# Minibinder design against UCP020217

The target was UCP020217 from Desulfonema limicola.

Target sequence: MYREKKGNILGRHRNLAWKLAEEAAGLLKKLFCAQKVVVFGSLTSETNFTEWSDIDLAAWGLPLCDYYKAVAAVTGLSPDFEINLVVPGMCSESLLKKIMTQGIAI

Starting binder: MLEEFERELRELAEVDDDEPSLRAAMEAAQAAERAILRRVRRERRRARRRGEPDPFPDYNPAAFADAWARFMIHLDERARRRGYFIIVQ

In silico complex, binder last:
Amino acid sequence: MYREKKGNILGRHRNLAWKLAEEAAGLLKKLFCAQKVVVFGSLTSETNFTEWSDIDLAAWGLPLCDYYKAVAAVTGLSPDFEINLVVPGMCSESLLKKIMTQGIAI
Amino acid sequence: MLEEFERELRELAEVDDDEPSLRAAMEAAQAAERAILRRVRRERRRARRRGEPDPFPDYNPAAFADAWARFMIHLDERARRRGYFIIVQ
């Protein structure tokens, strides 16, 4: 009983995170010229997303002059989740590989 | 809590315009903003577990993000005048 209730709470938390990721991606596309937004990291796994997990997004086509404004806009959407925004052209090769292999386009 | 964060940002802005100094200040500002968010989440979780009220009822993440973004943009503009591009992710 306790494990089922805890599992439902984490499942709802993960569903809220996905909804927020979709909202953030829409904002990035509409207001910041993003052409493609990908969710990566633990949110892409049914078993690895916890109460403390971040939402990891990668965005292509985002003008670098708007990067900090874009981060502020998505960070301000919710107090409940930390959102990490990665620009693939400015990240490490290993992080880019993770994004390209795990990523789910939204 | 926001007023203290804004004061810290003003102090961090008092650096030379060389790339290492600007980058260090921008990294410190990002670390400070992240530390605030993580503290708020941790203490809210602790209070919820104990049946206690929200310890940070006035916390507004958009206000902190705006202060942070204005600081980052300001230092980025100083960097660009010297021919540097600084992205802190």
């Amino acid at each position: 009983m306790y494990r089922e209730k805890k599992g439902n709470i984490l499942g709802r938390h993960r569903n809220l995170a996905w909804k927020l990721a979709e909202e953030a991606a829409g904002l990035l596309k509409k207001l910041f010229c993003a052409q493609k937004v990908v969710v990566f990291g633990s949110l892409t796994s049914e078993t690895n997303f916890t109460e403390w997990s971040d939402i990891d997004l990668a965005a292509w086509g985002l003008p670098l002059c708007d990067y900090y404004k874009a981060v502020a806009a998505v960070t301000g959407l919710s107090p409940d989740f930390e959102i990490n925004l990665v620009v693939p052209g400015m990240c490490s090769e290993s992080l880019l590989k993770k994004i390209m292999t795990q990523g789910i386009a939204i | 809590m926001l007023e203290e964060f804004e004061r810290e940002l003003r102090e961090l802005a008092e650096v030379d315009d060389d790339e290492p100094s600007l980058r260090a200040a921008m990294e410190a500002a990002q670390a400070a903003e992240r530390a605030i968010l993580r503290r708020v989440r941790r203490e809210r979780r602790r209070a919820r577990r104990r049946g206690e009220p929200d310890p940070f009822p006035d916390y507004n993440p958009a206000a902190f993000a705006d202060a942070w973004a204005r600081f980052m943009i300001h230092l980025d503009e100083r960097a660009r005048r010297r021919g540097y591009f600084i992205i802190v992710q």

All structures and binding effects described here were predicted by computer, not measured in a laboratory.

Candidate 1. R38N and R45Y replaced two arginines in the binder's second helix. Arg38 had formed a salt bridge with target Glu82, and Arg45 had paired with Glu51 while resting against Trp52. The candidate was predicted to bind more weakly than its parent, the starting design. Asn38 found no lasting partner and Tyr45 only grazed Glu51 and Trp52. Binder Arg41 gained a salt bridge to Asp54, apparently too little compensation.

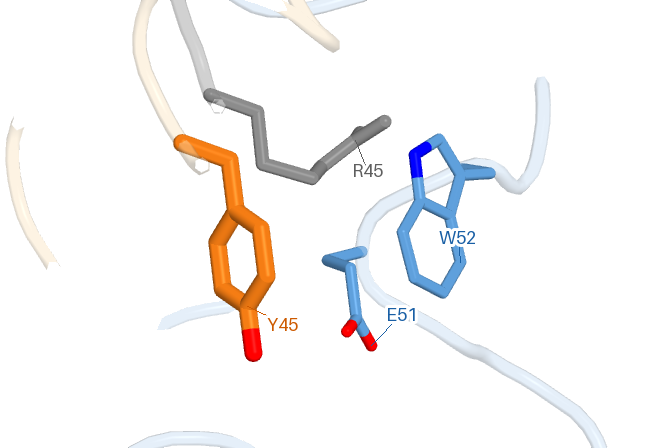
R45Y beside target Glu51 and Trp52, with the old side chain gray, the new one orange and target residues blue. These views use one predicted model apiece and draw its polar contacts as dashes; the text goes by what most predictions agree on, which may be fewer bonds.

Candidate 2. D66N removed a negative charge from the third helix, where Asp66 had no steady contact with the target. Predicted affinity fell sharply, and no reliable binding pose emerged. Direct contacts did not explain this; the aspartate may have supported the binder's own structure or charge balance.

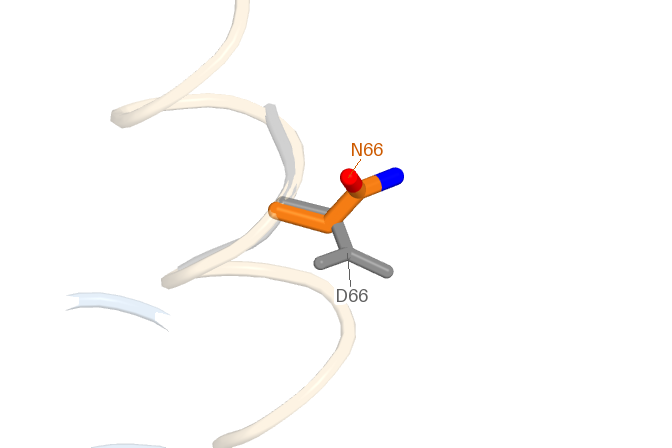
D66N, laid onto the parent's pose, with no target residue close enough to draw.

Candidate 3. A65L enlarged a third-helix alanine that lay against target Ala72 and Thr75, while I87M changed a residue in the C-terminal tail that touched Tyr67 and Met90. The result was expected to be a much weaker binder. Leu65 kept only Thr75. Met87 added Val87, but binder Gln89 lost its hydrogen bonds to the target backbone. Crowding at position 65 or a displaced tail could have been responsible.

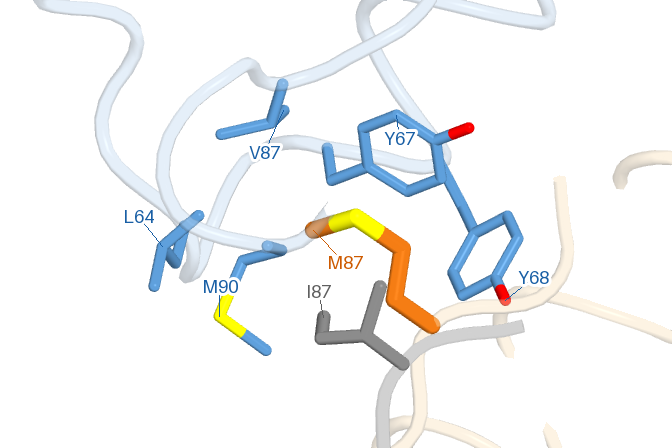
I87M with target Leu64, Tyr67, Tyr68, Val87 and Met90.

Candidate 4. A62N altered a third-helix residue that had only brushed target Gly76. Predicted affinity was essentially unchanged, and the edit was not kept. Asn62 sat more closely against Gly76, but a glycine probably offered little surface to bury.

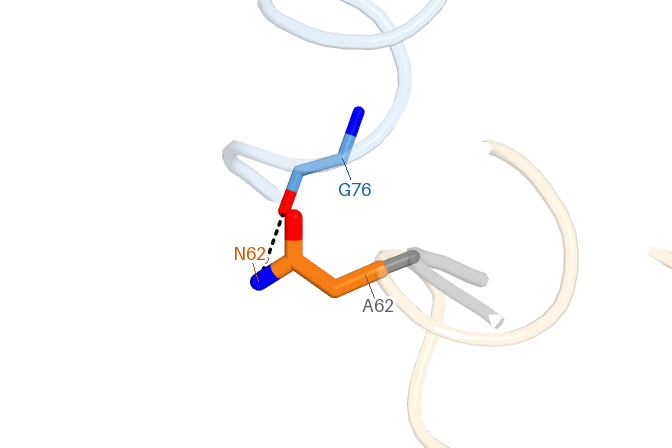
A62N next to target Gly76.

Candidate 5. Q89W replaced the binder's last residue, which had hydrogen-bonded to the backbone of target Val87 and Met90. This candidate scored below the parent in predicted binding. Trp89 spread across Tyr67, Leu85, Val86, Val87, Met90 and Cys91, but the hydrogen bonds vanished, as did the salt bridge from binder Arg34 to Glu82. Broader packing seemed a poor trade for those polar links.

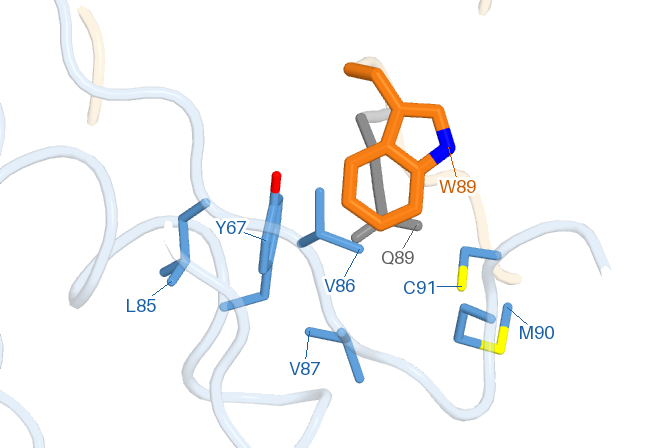
Q89W among target Tyr67, Leu85, Val86, Val87, Met90 and Cys91.

Candidate 6. R41M and A69L came together. In the second helix, Arg41 had bonded to the backbone of target Glu51 and paired with Glu82; in the third, Ala69 had lightly touched Tyr68 and Ala72. Predicted affinity fell. The binder adopted a different pose, with Met41 against Glu82 and Leu69 against Leu64, Tyr67 and Met90. Either the lost charge or the added bulk might have dislodged it.

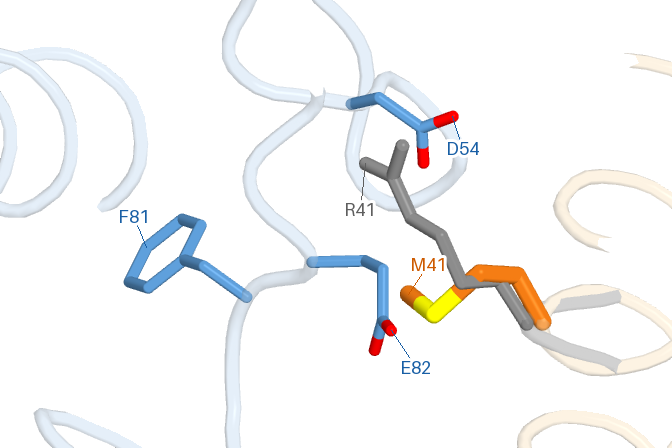
R41M with target Asp54, Phe81 and Glu82, the parent laid onto the new pose.

Candidate 7. I73V shortened a third-helix side chain that rested on target Lys69. The candidate was predicted to bind about as tightly as the parent, which stayed in place. Val73 still reached Lys69, suggesting that isoleucine's extra carbon contributed little.

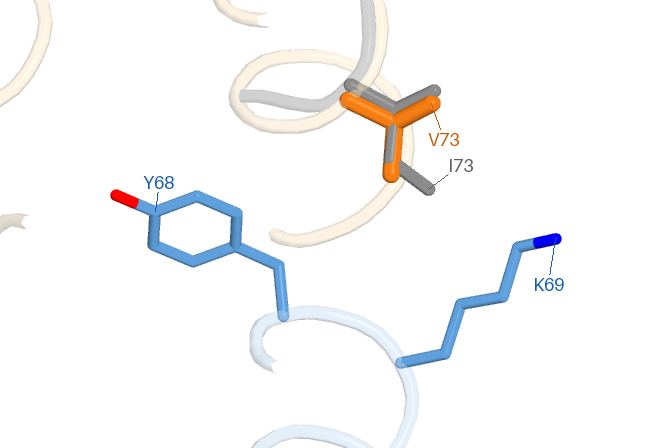
I73V beside target Tyr68 and Lys69.

Candidate 8. R41H changed only the arginine that linked the second helix to the target's Glu51 backbone and Glu82 side chain. The model predicted weaker binding. His41 settled against Trp52 without either link, and binder Arg34, Arg38 and Arg45 also lost their salt bridges. The long, charged side chain had probably helped hold the whole helix against this acidic patch.

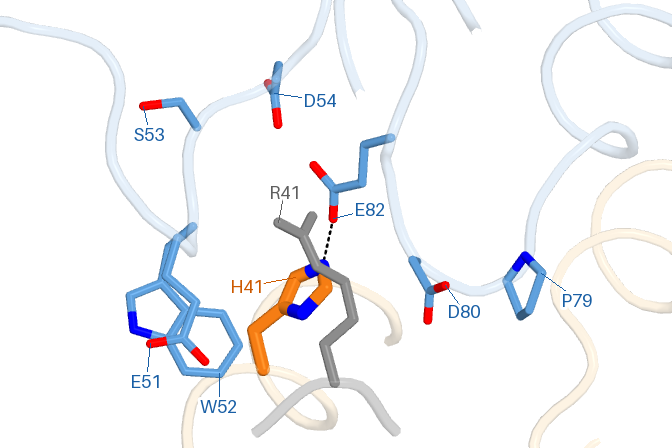
R41H with target Glu51, Trp52, Ser53, Asp54, Pro79, Asp80 and Glu82.

Candidate 9. R80L replaced an arginine late in the third helix that had marginal contact with target Cys65. Predicted affinity rose, and this candidate became the parent. Leu80 made no steady target contact, and binder Ile86 lost its backbone hydrogen bond to Tyr68, so the contacts did not account for the gain. An effect within the binder was possible.

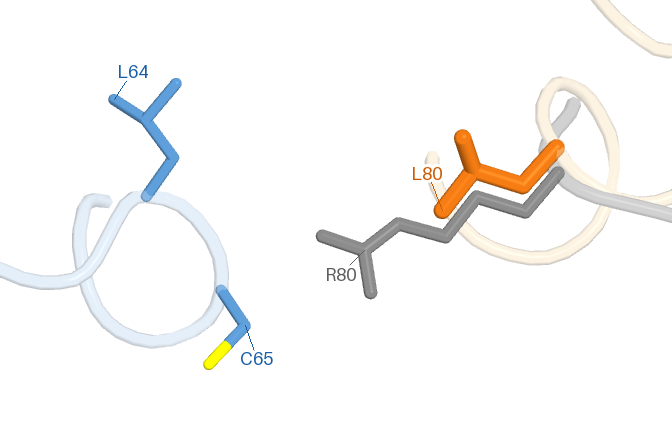
R80L near target Leu64 and Cys65.

Candidate 10. A69Q put a longer, polar side chain where the binder's alanine had skimmed target Tyr68 and Ala72. The candidate scored far below the parent in predicted binding and could not be placed on the target with confidence. Taken with the changed pose in candidate 6, this suggested that position 69 had little spare room.

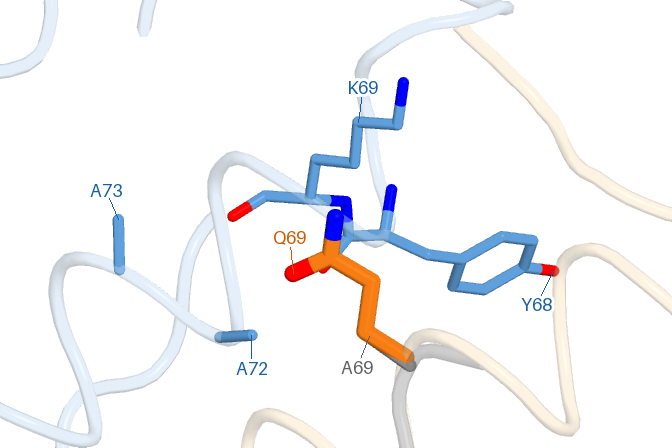
A69Q, laid onto the parent's pose, with target Tyr68, Lys69, Ala72 and Ala73.

Candidate 11. R45H exchanged the arginine that touched target Trp52 and formed a salt bridge with Glu51. The binder was predicted to bind more tightly, so the edit was carried forward. His45 gave up the salt bridge but stayed against Trp52, which binder Arg41 now touched too. A compact ring may have suited the tryptophan and left room for Arg41. The larger tyrosine in candidate 1 had made little contact, though R38N clouded that comparison.

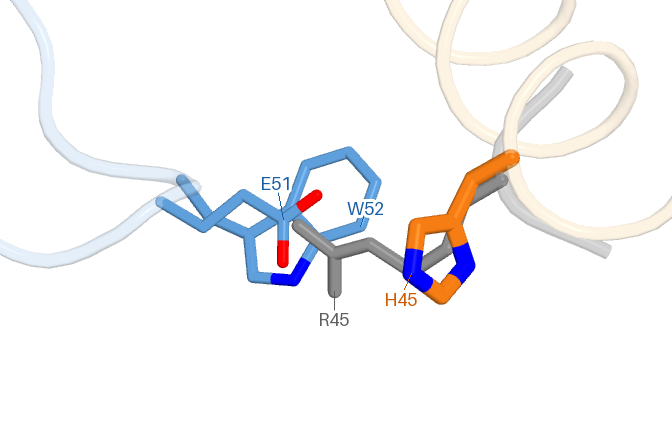
R45H beside target Glu51 and Trp52.

Candidate 12. R44H changed a second-helix arginine that had just reached target Pro79, and P61Y replaced a proline at the start of the third helix, lying on Gly76, Ser78 and Pro79. Predicted affinity fell steeply. His44 had no steady partner, while Tyr61 kept the proline's contacts and hydrogen-bonded to the backbone of Thr75 and Ser78. Binder Arg41 traded its Glu51 backbone bond for a salt bridge to Glu82, and Arg34 and Leu37 lost packing on Glu82 and Pro79, respectively. The bulky tyrosine may have shifted the second helix, although neither edit was tested alone.

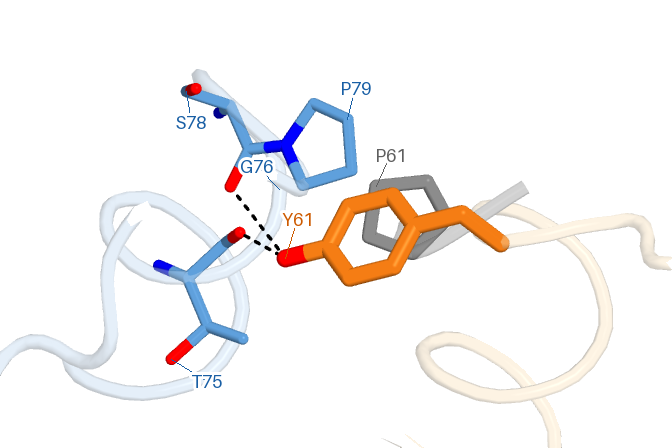
P61Y with target Thr75, Gly76, Ser78 and Pro79.

Candidate 13. P61V revisited the proline lying on target Gly76, Ser78 and Pro79, while I87L altered the tail's contact with Tyr67 and Met90. This candidate was expected to be a stronger binder and became the parent. Val61 touched Thr75, Gly76 and Pro79, Leu87 kept the isoleucine's partners, and binder Arg41 gained contact with Phe81. Modest hydrophobic side chains plausibly refined the fit, but the credit could not be divided between them.

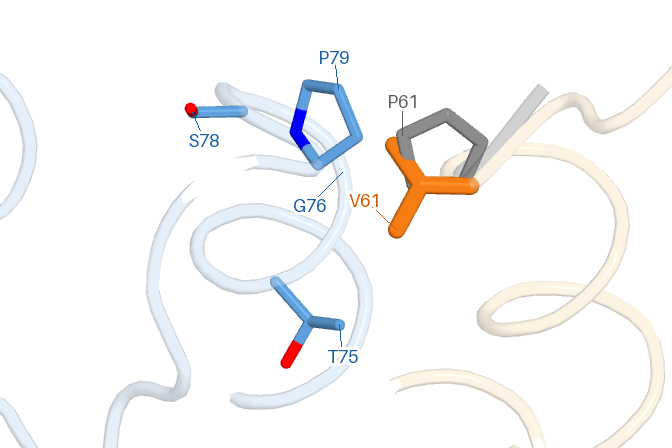
P61V with target Thr75, Gly76, Ser78 and Pro79.

Candidate 14. R42H replaced a second-helix arginine resting on target Trp52, and D66P replaced the aspartate, which now grazed Ala72. Binding was predicted to be far weaker, with no dependable pose. Proline probably disturbed the third helix, and candidate 2 had already shown this position to be sensitive. The effect of R42H remained unknown.

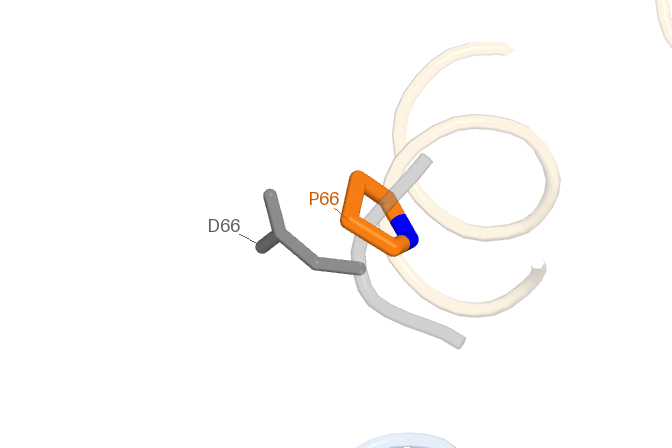
D66P, with no target residue near enough to draw.

Candidate 15. R44Q removed the charge from the arginine at the edge of target Pro79. Predicted affinity held level, and the parent was retained. Gln44 made no steady contact; binder Ala62 gained Gly76 while Arg41 lost Phe81. Position 44 appeared to be peripheral.

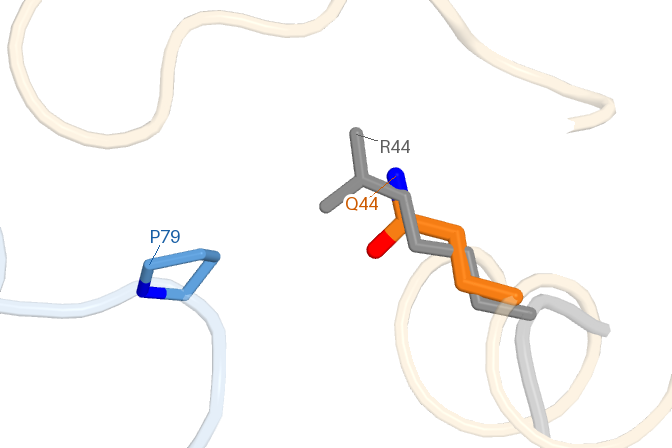
R44Q near target Pro79.

Candidate 16. Y59L changed a loop residue in faint contact with target Pro79. Q89I replaced the glutamine that touched Tyr67 and bonded to the Val87 and Met90 backbone. The pair scored below the parent in predicted binding. Leu59 had no lasting contact, and Ile89 kept only Tyr67. Binder Arg48 gained a salt bridge to Asp80, but Leu37 and Val61 lost packing. As in candidate 5, the missing glutamine hydrogen bonds were a likely cost, though Y59L may have contributed.

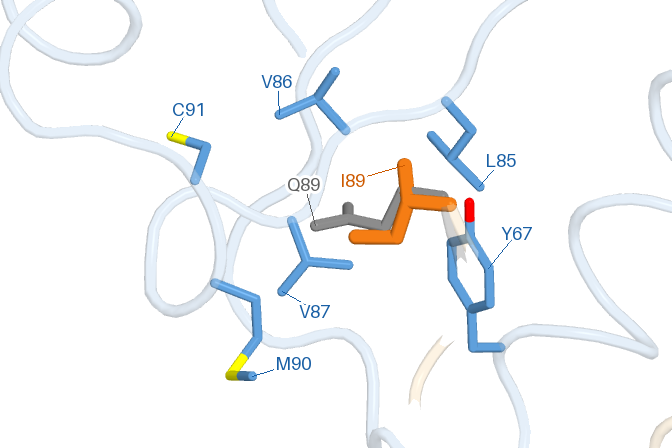
Q89I among target Tyr67, Leu85, Val86, Val87, Met90 and Cys91.

The best design was candidate 13, carrying R45H, P61V, R80L and I87L. It was predicted to bind far more tightly than the starting design, with a confidently modelled interface.

Final binder: MLEEFERELRELAEVDDDEPSLRAAMEAAQAAERAILRRVRRERHRARRRGEPDPFPDYNVAAFADAWARFMIHLDERALRRGYFILVQ

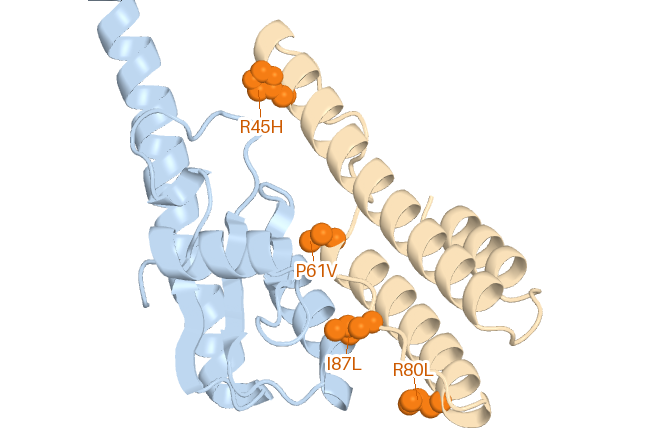
The final complex, with the target pale blue, the binder pale orange and the changed side chains as orange spheres.

The predictions favored a binder that met the target's acidic patch with arginines: Arg34 and Arg38 paired with Glu82, and Arg41 bonded to the backbone of Glu51 and Asp80. Beside them, Arg42 and a compact His45 rested on target Trp52. Along the target helix, the favored arrangement was small side chains at binder positions 61, 65 and 69, with Met26, Trp68, Met72 and Ile73 gathered around target Tyr68. In the tail, it was a branched hydrophobic residue at 87 against target Tyr67 and Met90, and a glutamine at 89 to bond with the target backbone. Asp66 and Leu80 were also preferred, for reasons the contacts left unclear.

The predictions argued against replacing Arg41, Asp66 or Gln89 and against enlarging Ala69. Bulk at 61 and 65 was also suspect, though tested only in paired edits. Added contacts at one position tended not to pay when polar links were lost elsewhere.